User: How does a nanobody grip a site that mixes exposed strand backbone, greasy side chains and charged groups? The target is adenylyl-sulfate kinase from Actinomycetes.

Target: MHADSTRSAQALLINGAVGVGKTTLAEAVGDLLADAGIPHAVLDLDWLRQSWPAPPGDRFNFGLLLRNLRSIASNYLEVGVTRLVLAGVVEHQDERKQLADAVGVDLTVCWLRAELPVIHQRLAHRHAREPEALQWHLDRSTELDGILGRAAVDDFIIDTTTGSVSDAAASVIKAANWQ

Starting nanobody: QVQLVESGGGLVQAGGSLRLSCAASGRTIRSLVVGWFRQAPGKEREIVGAIIARLDETYYADSVRGRVTISRDYAQNTVYLQMNSLKPEDTAVYYCAAVRLEVGYEPLEPSEYDYWGQGTQVTVSS

This is the structural model for those sequences.
Amino acid sequence: MHADSTRSAQALLINGAVGVGKTTLAEAVGDLLADAGIPHAVLDLDWLRQSWPAPPGDRFNFGLLLRNLRSIASNYLEVGVTRLVLAGVVEHQDERKQLADAVGVDLTVCWLRAELPVIHQRLAHRHAREPEALQWHLDRSTELDGILGRAAVDDFIIDTTTGSVSDAAASVIKAANWQ
Amino acid sequence: QVQLVESGGGLVQAGGSLRLSCAASGRTIRSLVVGWFRQAPGKEREIVGAIIARLDETYYADSVRGRVTISRDYAQNTVYLQMNSLKPEDTAVYYCAAVRLEVGYEPLEPSEYDYWGQGTQVTVSS
Repeated sequence: MHADSTRSAQALLINGAVGVGKTTLAEAVGDLLADAGIPHAVLDLDWLRQSWPAPPGDRFNFGLLLRNLRSIASNYLEVGVTRLVLAGVVEHQDERKQLADAVGVDLTVCWLRAELPVIHQRLAHRHAREPEALQWHLDRSTELDGILGRAAVDDFIIDTTTGSVSDAAASVIKAANWQ
Repeated sequence: QVQLVESGGGLVQAGGSLRLSCAASGRTIRSLVVGWFRQAPGKEREIVGAIIARLDETYYADSVRGRVTISRDYAQNTVYLQMNSLKPEDTAVYYCAAVRLEVGYEPLEPSEYDYWGQGTQVTVSS
């Protein structure tokens, strides 16, 4: 087996507002990669930064996220994973750069979006019995939609206001050139 | 934050050829839809064509189809508009424009583009 730099591992971030379906799409992309026999891992970045209390000056614990991602990505790459599918939120170009540095391979960013009423409906179904959590998620999704629209940190956009998650996953793979 | 600079405009005789360049900075053209537009005196801006570099897909307006080719050069982060068999009615200011790539969406109208160059004059003499 020779080292061919043109076949080096790649990562894809599915970026988007809370409630848009990032993890579901990441898993669907993983399913298609598995069907194609492509070694991969799917990671929900939120699980890499959840600690209590949060450090001062880092309300989303981004530093911890980066430290964990670096270690986890290295471990996956060592066992032969060639595609990393990340679900998470990146709000600024400097965060995108830090995430790419941490994962250690080329990073493509997809902005997964849908119209806010659709996202809010999905959140209402998920948090129907948790009104305080629901309000927080509604507010956060609205905030993120605006931030991501202005920040332009994505390489391409996939809109899922209509259509299936399977179609979106196929589109992501095509746009990332992962076939 | 994308900046676009057009070049290559000028005066050419009918039947001639001209190549325009659109140099982009701030963002790779691989993450953009890049369109060429033109505006003749007293008329509205109209699309000439567009390229989605990431997908290697191009579109050309009917009025210029068969006479123009849009291509890209990733190393130079530049998009080209090659125009052949030029006619006096091709006289216009030509603009390069760009917008973030949305897969499955074809932006054809000027209002759908967020970033614009200053324009370059093309004059075709009869």

Advisor: It has to replace the water around polar groups with suitable partners while fitting against the nonpolar ones. Here that means a strand carrying the target's Phe156, Ile157 and Ile158, a loop with Asp154 and Asp155, and a helix with Lys174 and Ala175. Numbering is sequential along each chain, with no antibody scheme. All structures and outcomes are computed predictions, and nothing is measured in a lab.

User: Each step is compared with the reference, the best design so far. What does the substitution E106R do? The binder's Glu106, in CDR3, has no steady target contact.

Advisor: The variant is predicted to bind more tightly and becomes the reference. Arg106 finds no lasting partner either, so contacts don't explain the gain.

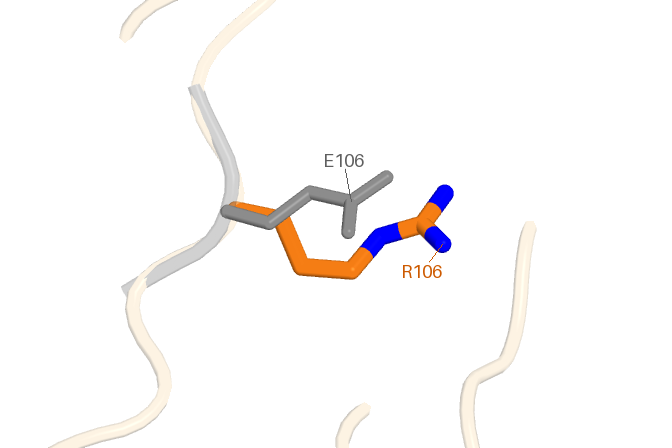
E106R, with no target residue near enough to draw; close-ups show old side chains gray, new ones orange and target residues blue. Throughout, dashed lines are the polar contacts of just the one model drawn; some don't hold up in repeat predictions, and the text doesn't count them.

User: Next come L101V and V103I in CDR3. Both old residues pack against the target's Phe156 and form backbone hydrogen bonds with Ile157; Val103 also touches Ile158.

Advisor: This pair underperforms badly in silico. No reliable pose emerges, so neither new contacts nor individual blame can be assigned.

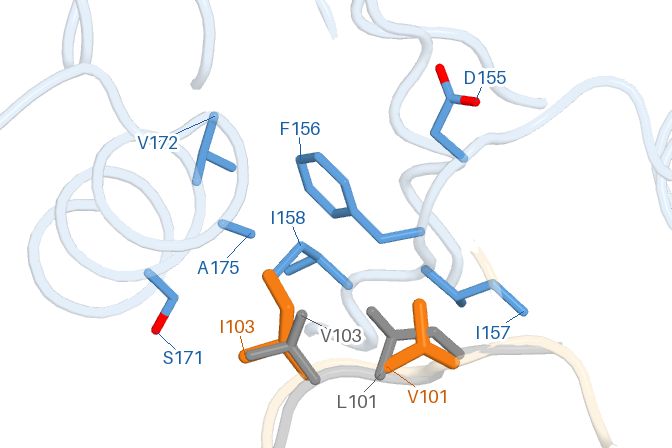
L101V and V103I overlaid on the earlier pose, near target Phe156, Ile157 and Ile158.

User: And V103I with L108E? Val103 sits on that same target strand, while CDR3's Leu108 has no steady contact.

Advisor: Predicted binding is far worse, again without a trustworthy pose. The shared V103I is a suspect, perhaps because its extra carbon crowds the strand, but it isn't tested alone.

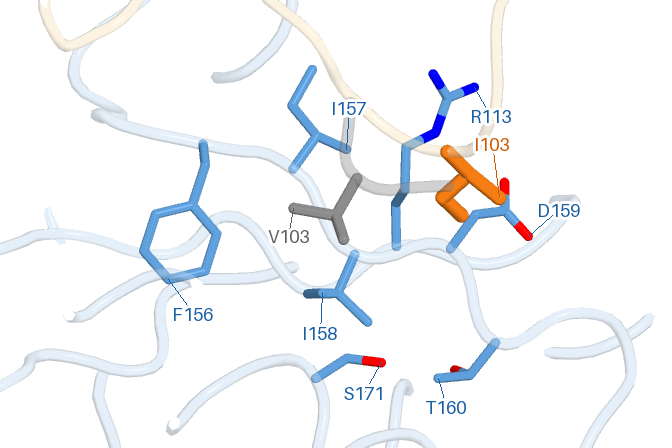
V103I overlaid on the earlier pose, near target Phe156, Ile157 and Ile158.

User: What about R100K? Arg100 in CDR3 lies against the target's Trp111 and Ala152, hydrogen-bonds to the backbone of Leu148 and Gly149, and forms a salt bridge with Asp154.

Advisor: It is expected to be a much weaker binder, and its placement is uncertain. Lysine keeps the charge, but probably cannot replace a flat guanidinium group that donates hydrogen bonds in several directions.

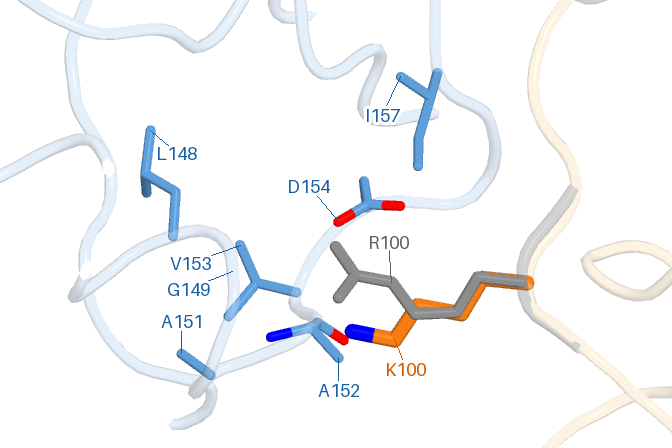
R100K overlaid on the earlier pose, near target Leu148, Gly149, Ala152 and Asp154.

User: Now L101V with E102V. Leu101 touches the target's Phe156 and Ile157; Glu102 rests on Ile157, close to Asp159.

Advisor: The pair outperforms in silico, and both substitutions carry forward. Val101 keeps leucine's contacts, and Val102 packs on Ile157 without placing a negative charge near Asp159. Relieved repulsion and valine's preference for strands may both help, though their shares are unknown.

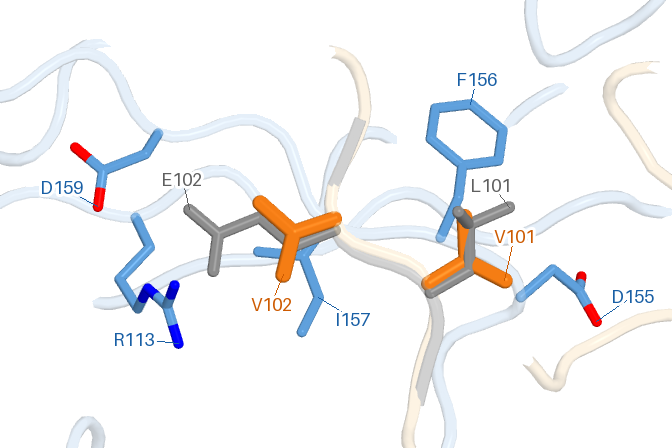
L101V and E102V beside target Phe156, Ile157 and Asp159.

User: In CDR2, how do R54Q and L55F fare? Arg54 packs against the target's Phe156 and Ala175 and hydrogen-bonds to the latter's backbone. Leu55 touches Ala175.

Advisor: Together they are predicted to bind more weakly. Phe55 still touches Ala175, while Gln54 trades arginine's contacts for a hydrogen bond to the backbone of Asp155. The lost packing may matter, but neither substitution is isolated.

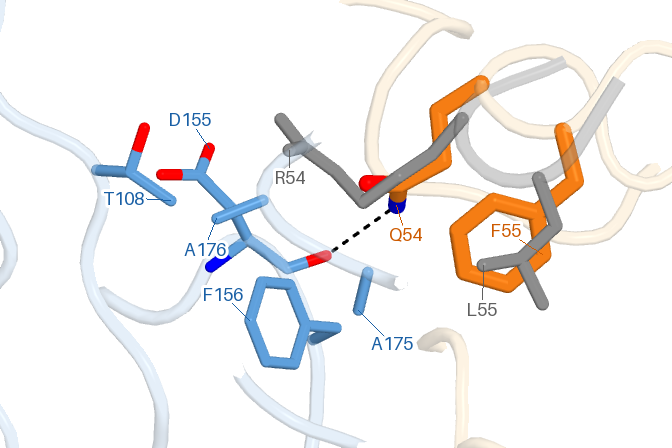
R54Q and L55F near target Asp155, Phe156 and Ala175.

User: What happens with E109G? CDR3's Glu109 has no lasting target contact.

Advisor: This step underperforms in silico. Gly109 has none either, leaving the contacts uninformative; glycine might loosen the loop.

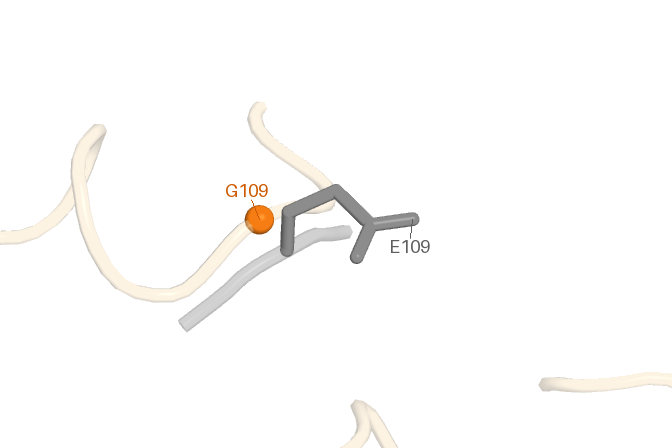
E109G, with no target residue close enough to draw.

User: And E57P? In the reference, CDR2's Glu57 only grazes the target's Lys174.

Advisor: The variant is predicted to bind far worse, with no dependable pose. Losing so light a contact seems insufficient explanation, so proline may be distorting the CDR2 backbone.

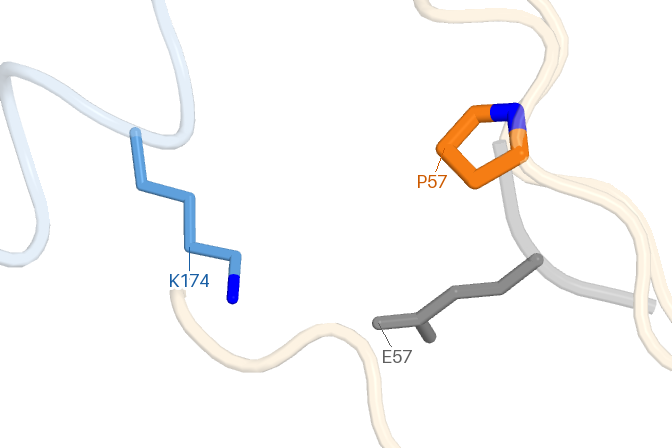
E57P near target Lys174.

User: How about V102Y, where the binder's valine rests on the target's Ile157?

Advisor: A far weaker binder is expected. Tyr102 holds no steady contact, suggesting that its large ring cannot settle where valine does.

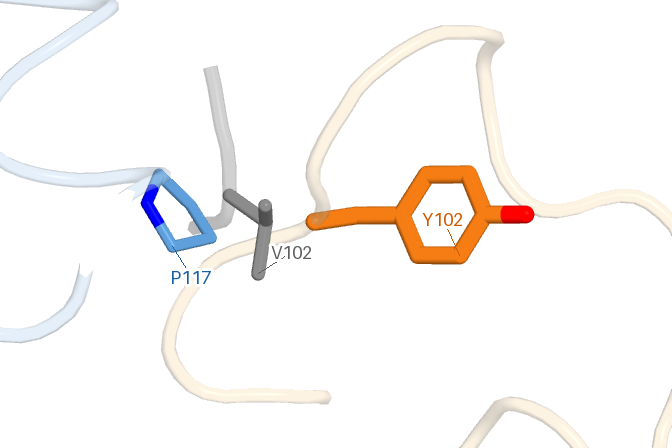
V102Y near target Pro117, with the old binder overlaid on the new pose.

User: Take L55G with V101P. Leu55 touches the target's Ala175, and Val101 packs against Phe156 while hydrogen-bonding to the backbone of Ile157.

Advisor: The combination is predicted to bind worse. Gly55 loses its contact, and the binder's Arg100 stops packing on Ile157. Pro101 retains both of valine's contacts, since its carbonyl can still accept a hydrogen bond. Lost packing or a subtly reshaped CDR3 could be responsible.

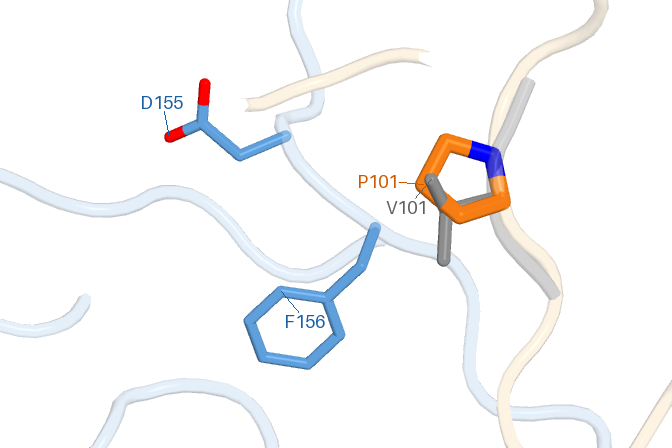
V101P beside target Asp155 and Phe156.

User: What does R27L do in CDR1? Arg27 hydrogen-bonds to the backbone of the target's Ala152 and Asp154 and forms a salt bridge with Asp154.

Advisor: Weaker binding is predicted. Leu27 merely brushes Ala152, and Arg100 again loses its packing on Ile157. A hydrocarbon side chain likely has little to offer this acidic loop.

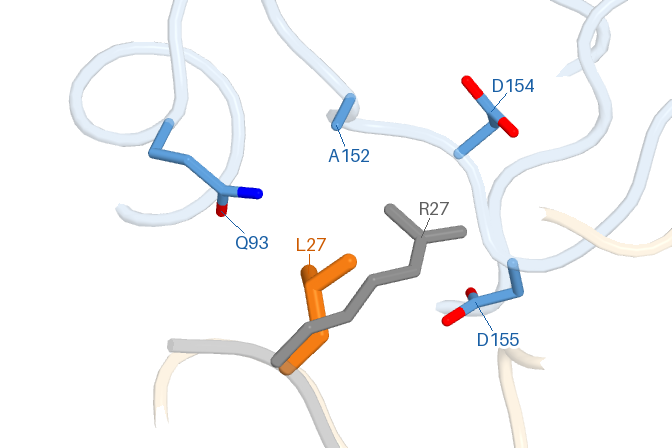
R27L near target Ala152, Asp154 and Asp155.

User: Consider R54H with V103I. Both old residues touch the target's Phe156; Arg54 also engages Ala175, and Val103 engages Ile157 and Ile158.

Advisor: In silico, this underperforms by a wide margin. His54 keeps the hydrogen bond to Ala175 but loses arginine's packing. Ile103 keeps valine's contacts and adds Ala175, so more contact need not mean a better fit. Either substitution could be costly, although every variant carrying Ile103 has fared badly.

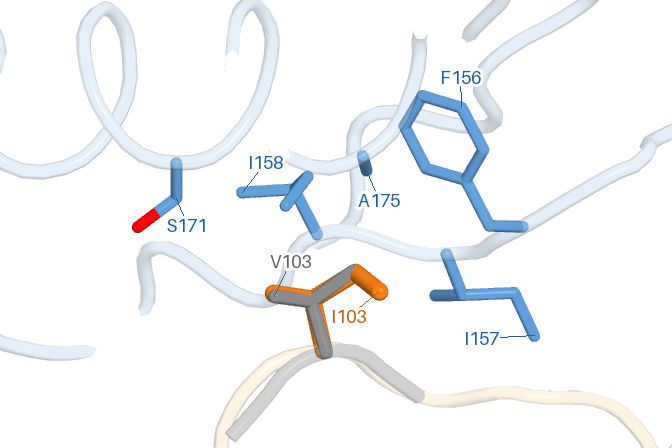
V103I beside target Phe156, Ile157, Ile158 and Ala175.

User: And S31G? CDR1's Ser31 sits against the target's Asp155 and hydrogen-bonds to it.

Advisor: It is predicted to bind much more weakly. Gly31 hardly reaches Asp155, which probably leaves the aspartate short of a partner.

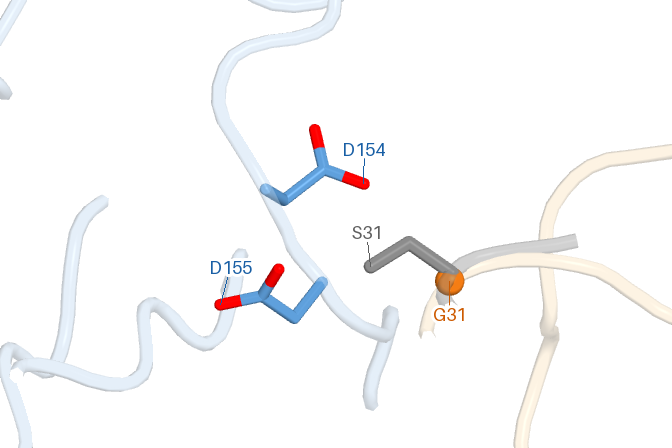
S31G near target Asp154 and Asp155.

User: What about S31N, replacing that same partner of Asp155?

Advisor: This is expected to be a stronger binder and becomes the reference. Asn31 makes the same kinds of contact as serine. Its longer amide may meet the aspartate at a better angle, though the contacts don't establish that.

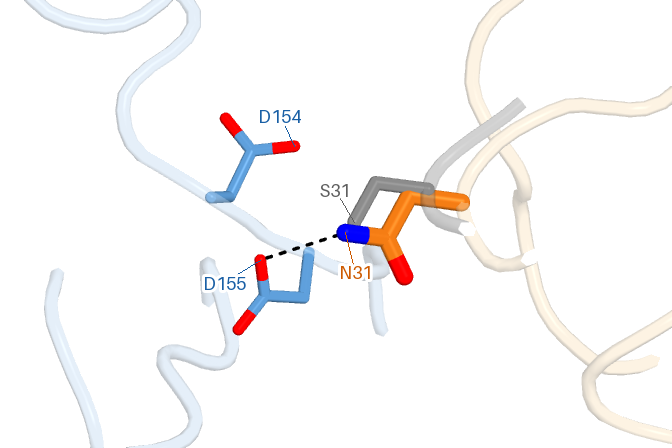
S31N near target Asp154 and Asp155.

User: How does R27Q fare, given arginine's bonds to the target's Ala152 and Asp154?

Advisor: It underperforms in silico. Gln27 makes no stable contact, so polarity alone seems inadequate without arginine's reach and charge.

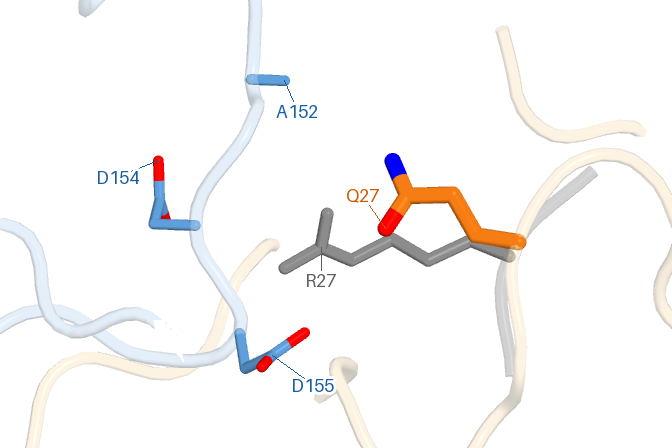
R27Q near target Ala152, Asp154 and Asp155.

User: And R27A, replacing the same arginine on that target loop?

Advisor: Predicted binding is worse. Ala27 has no steady contact and, like leucine and glutamine, cannot form the salt bridge, a plausible common cause.

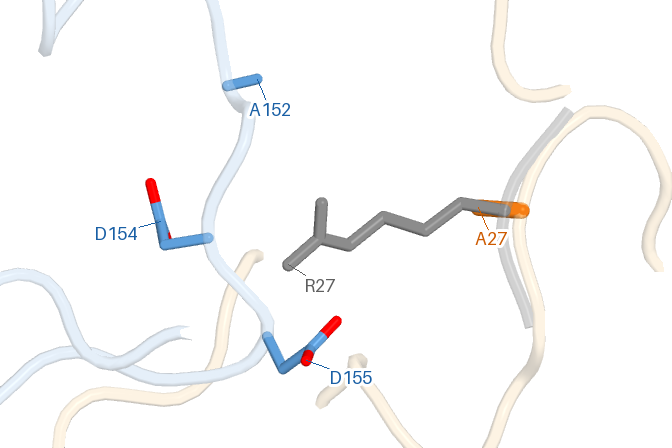
R27A near target Ala152, Asp154 and Asp155.

User: Which design comes out best, and what does this target want?

Advisor: The best carries S31N, L101V, E102V and E106R. It has a confidently modelled interface and is predicted to bind far better than the start.

Final nanobody: QVQLVESGGGLVQAGGSLRLSCAASGRTIRNLVVGWFRQAPGKEREIVGAIIARLDETYYADSVRGRVTISRDYAQNTVYLQMNSLKPEDTAVYYCAAVRVVVGYRPLEPSEYDYWGQGTQVTVSS

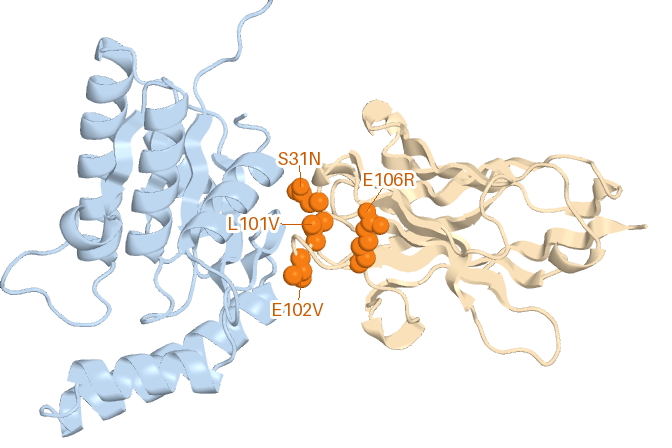
The final complex, with the target pale blue, the binder pale orange and side chains that differ from the start as orange spheres.

The predictions favor compact nonpolar side chains at binder positions 101 to 103, where three valines follow the target's Phe156 to Ile158 and two bond to Ile157's backbone. Around the target's acidic loop, they favor arginines at binder positions 27 and 100 for Asp154, and a hydrogen-bonding side chain at 31, preferably asparagine, for Asp155.

In CDR2, the binder's Arg54 and Leu55 cover the target's Ala175, though they are only varied alongside other changes, and Glu57 pairs with Lys174 in the final model. The binder's Arg106 and Glu109 are favored despite making no steady contact.

The predictions argue against lysine at 100, uncharged residues at 27, tyrosine at 102, proline at 57 and glycine at 31 or 109. Less certainly, since those changes come in pairs, they disfavor isoleucine at 103 and a negative charge at 102, beside the target's Asp159.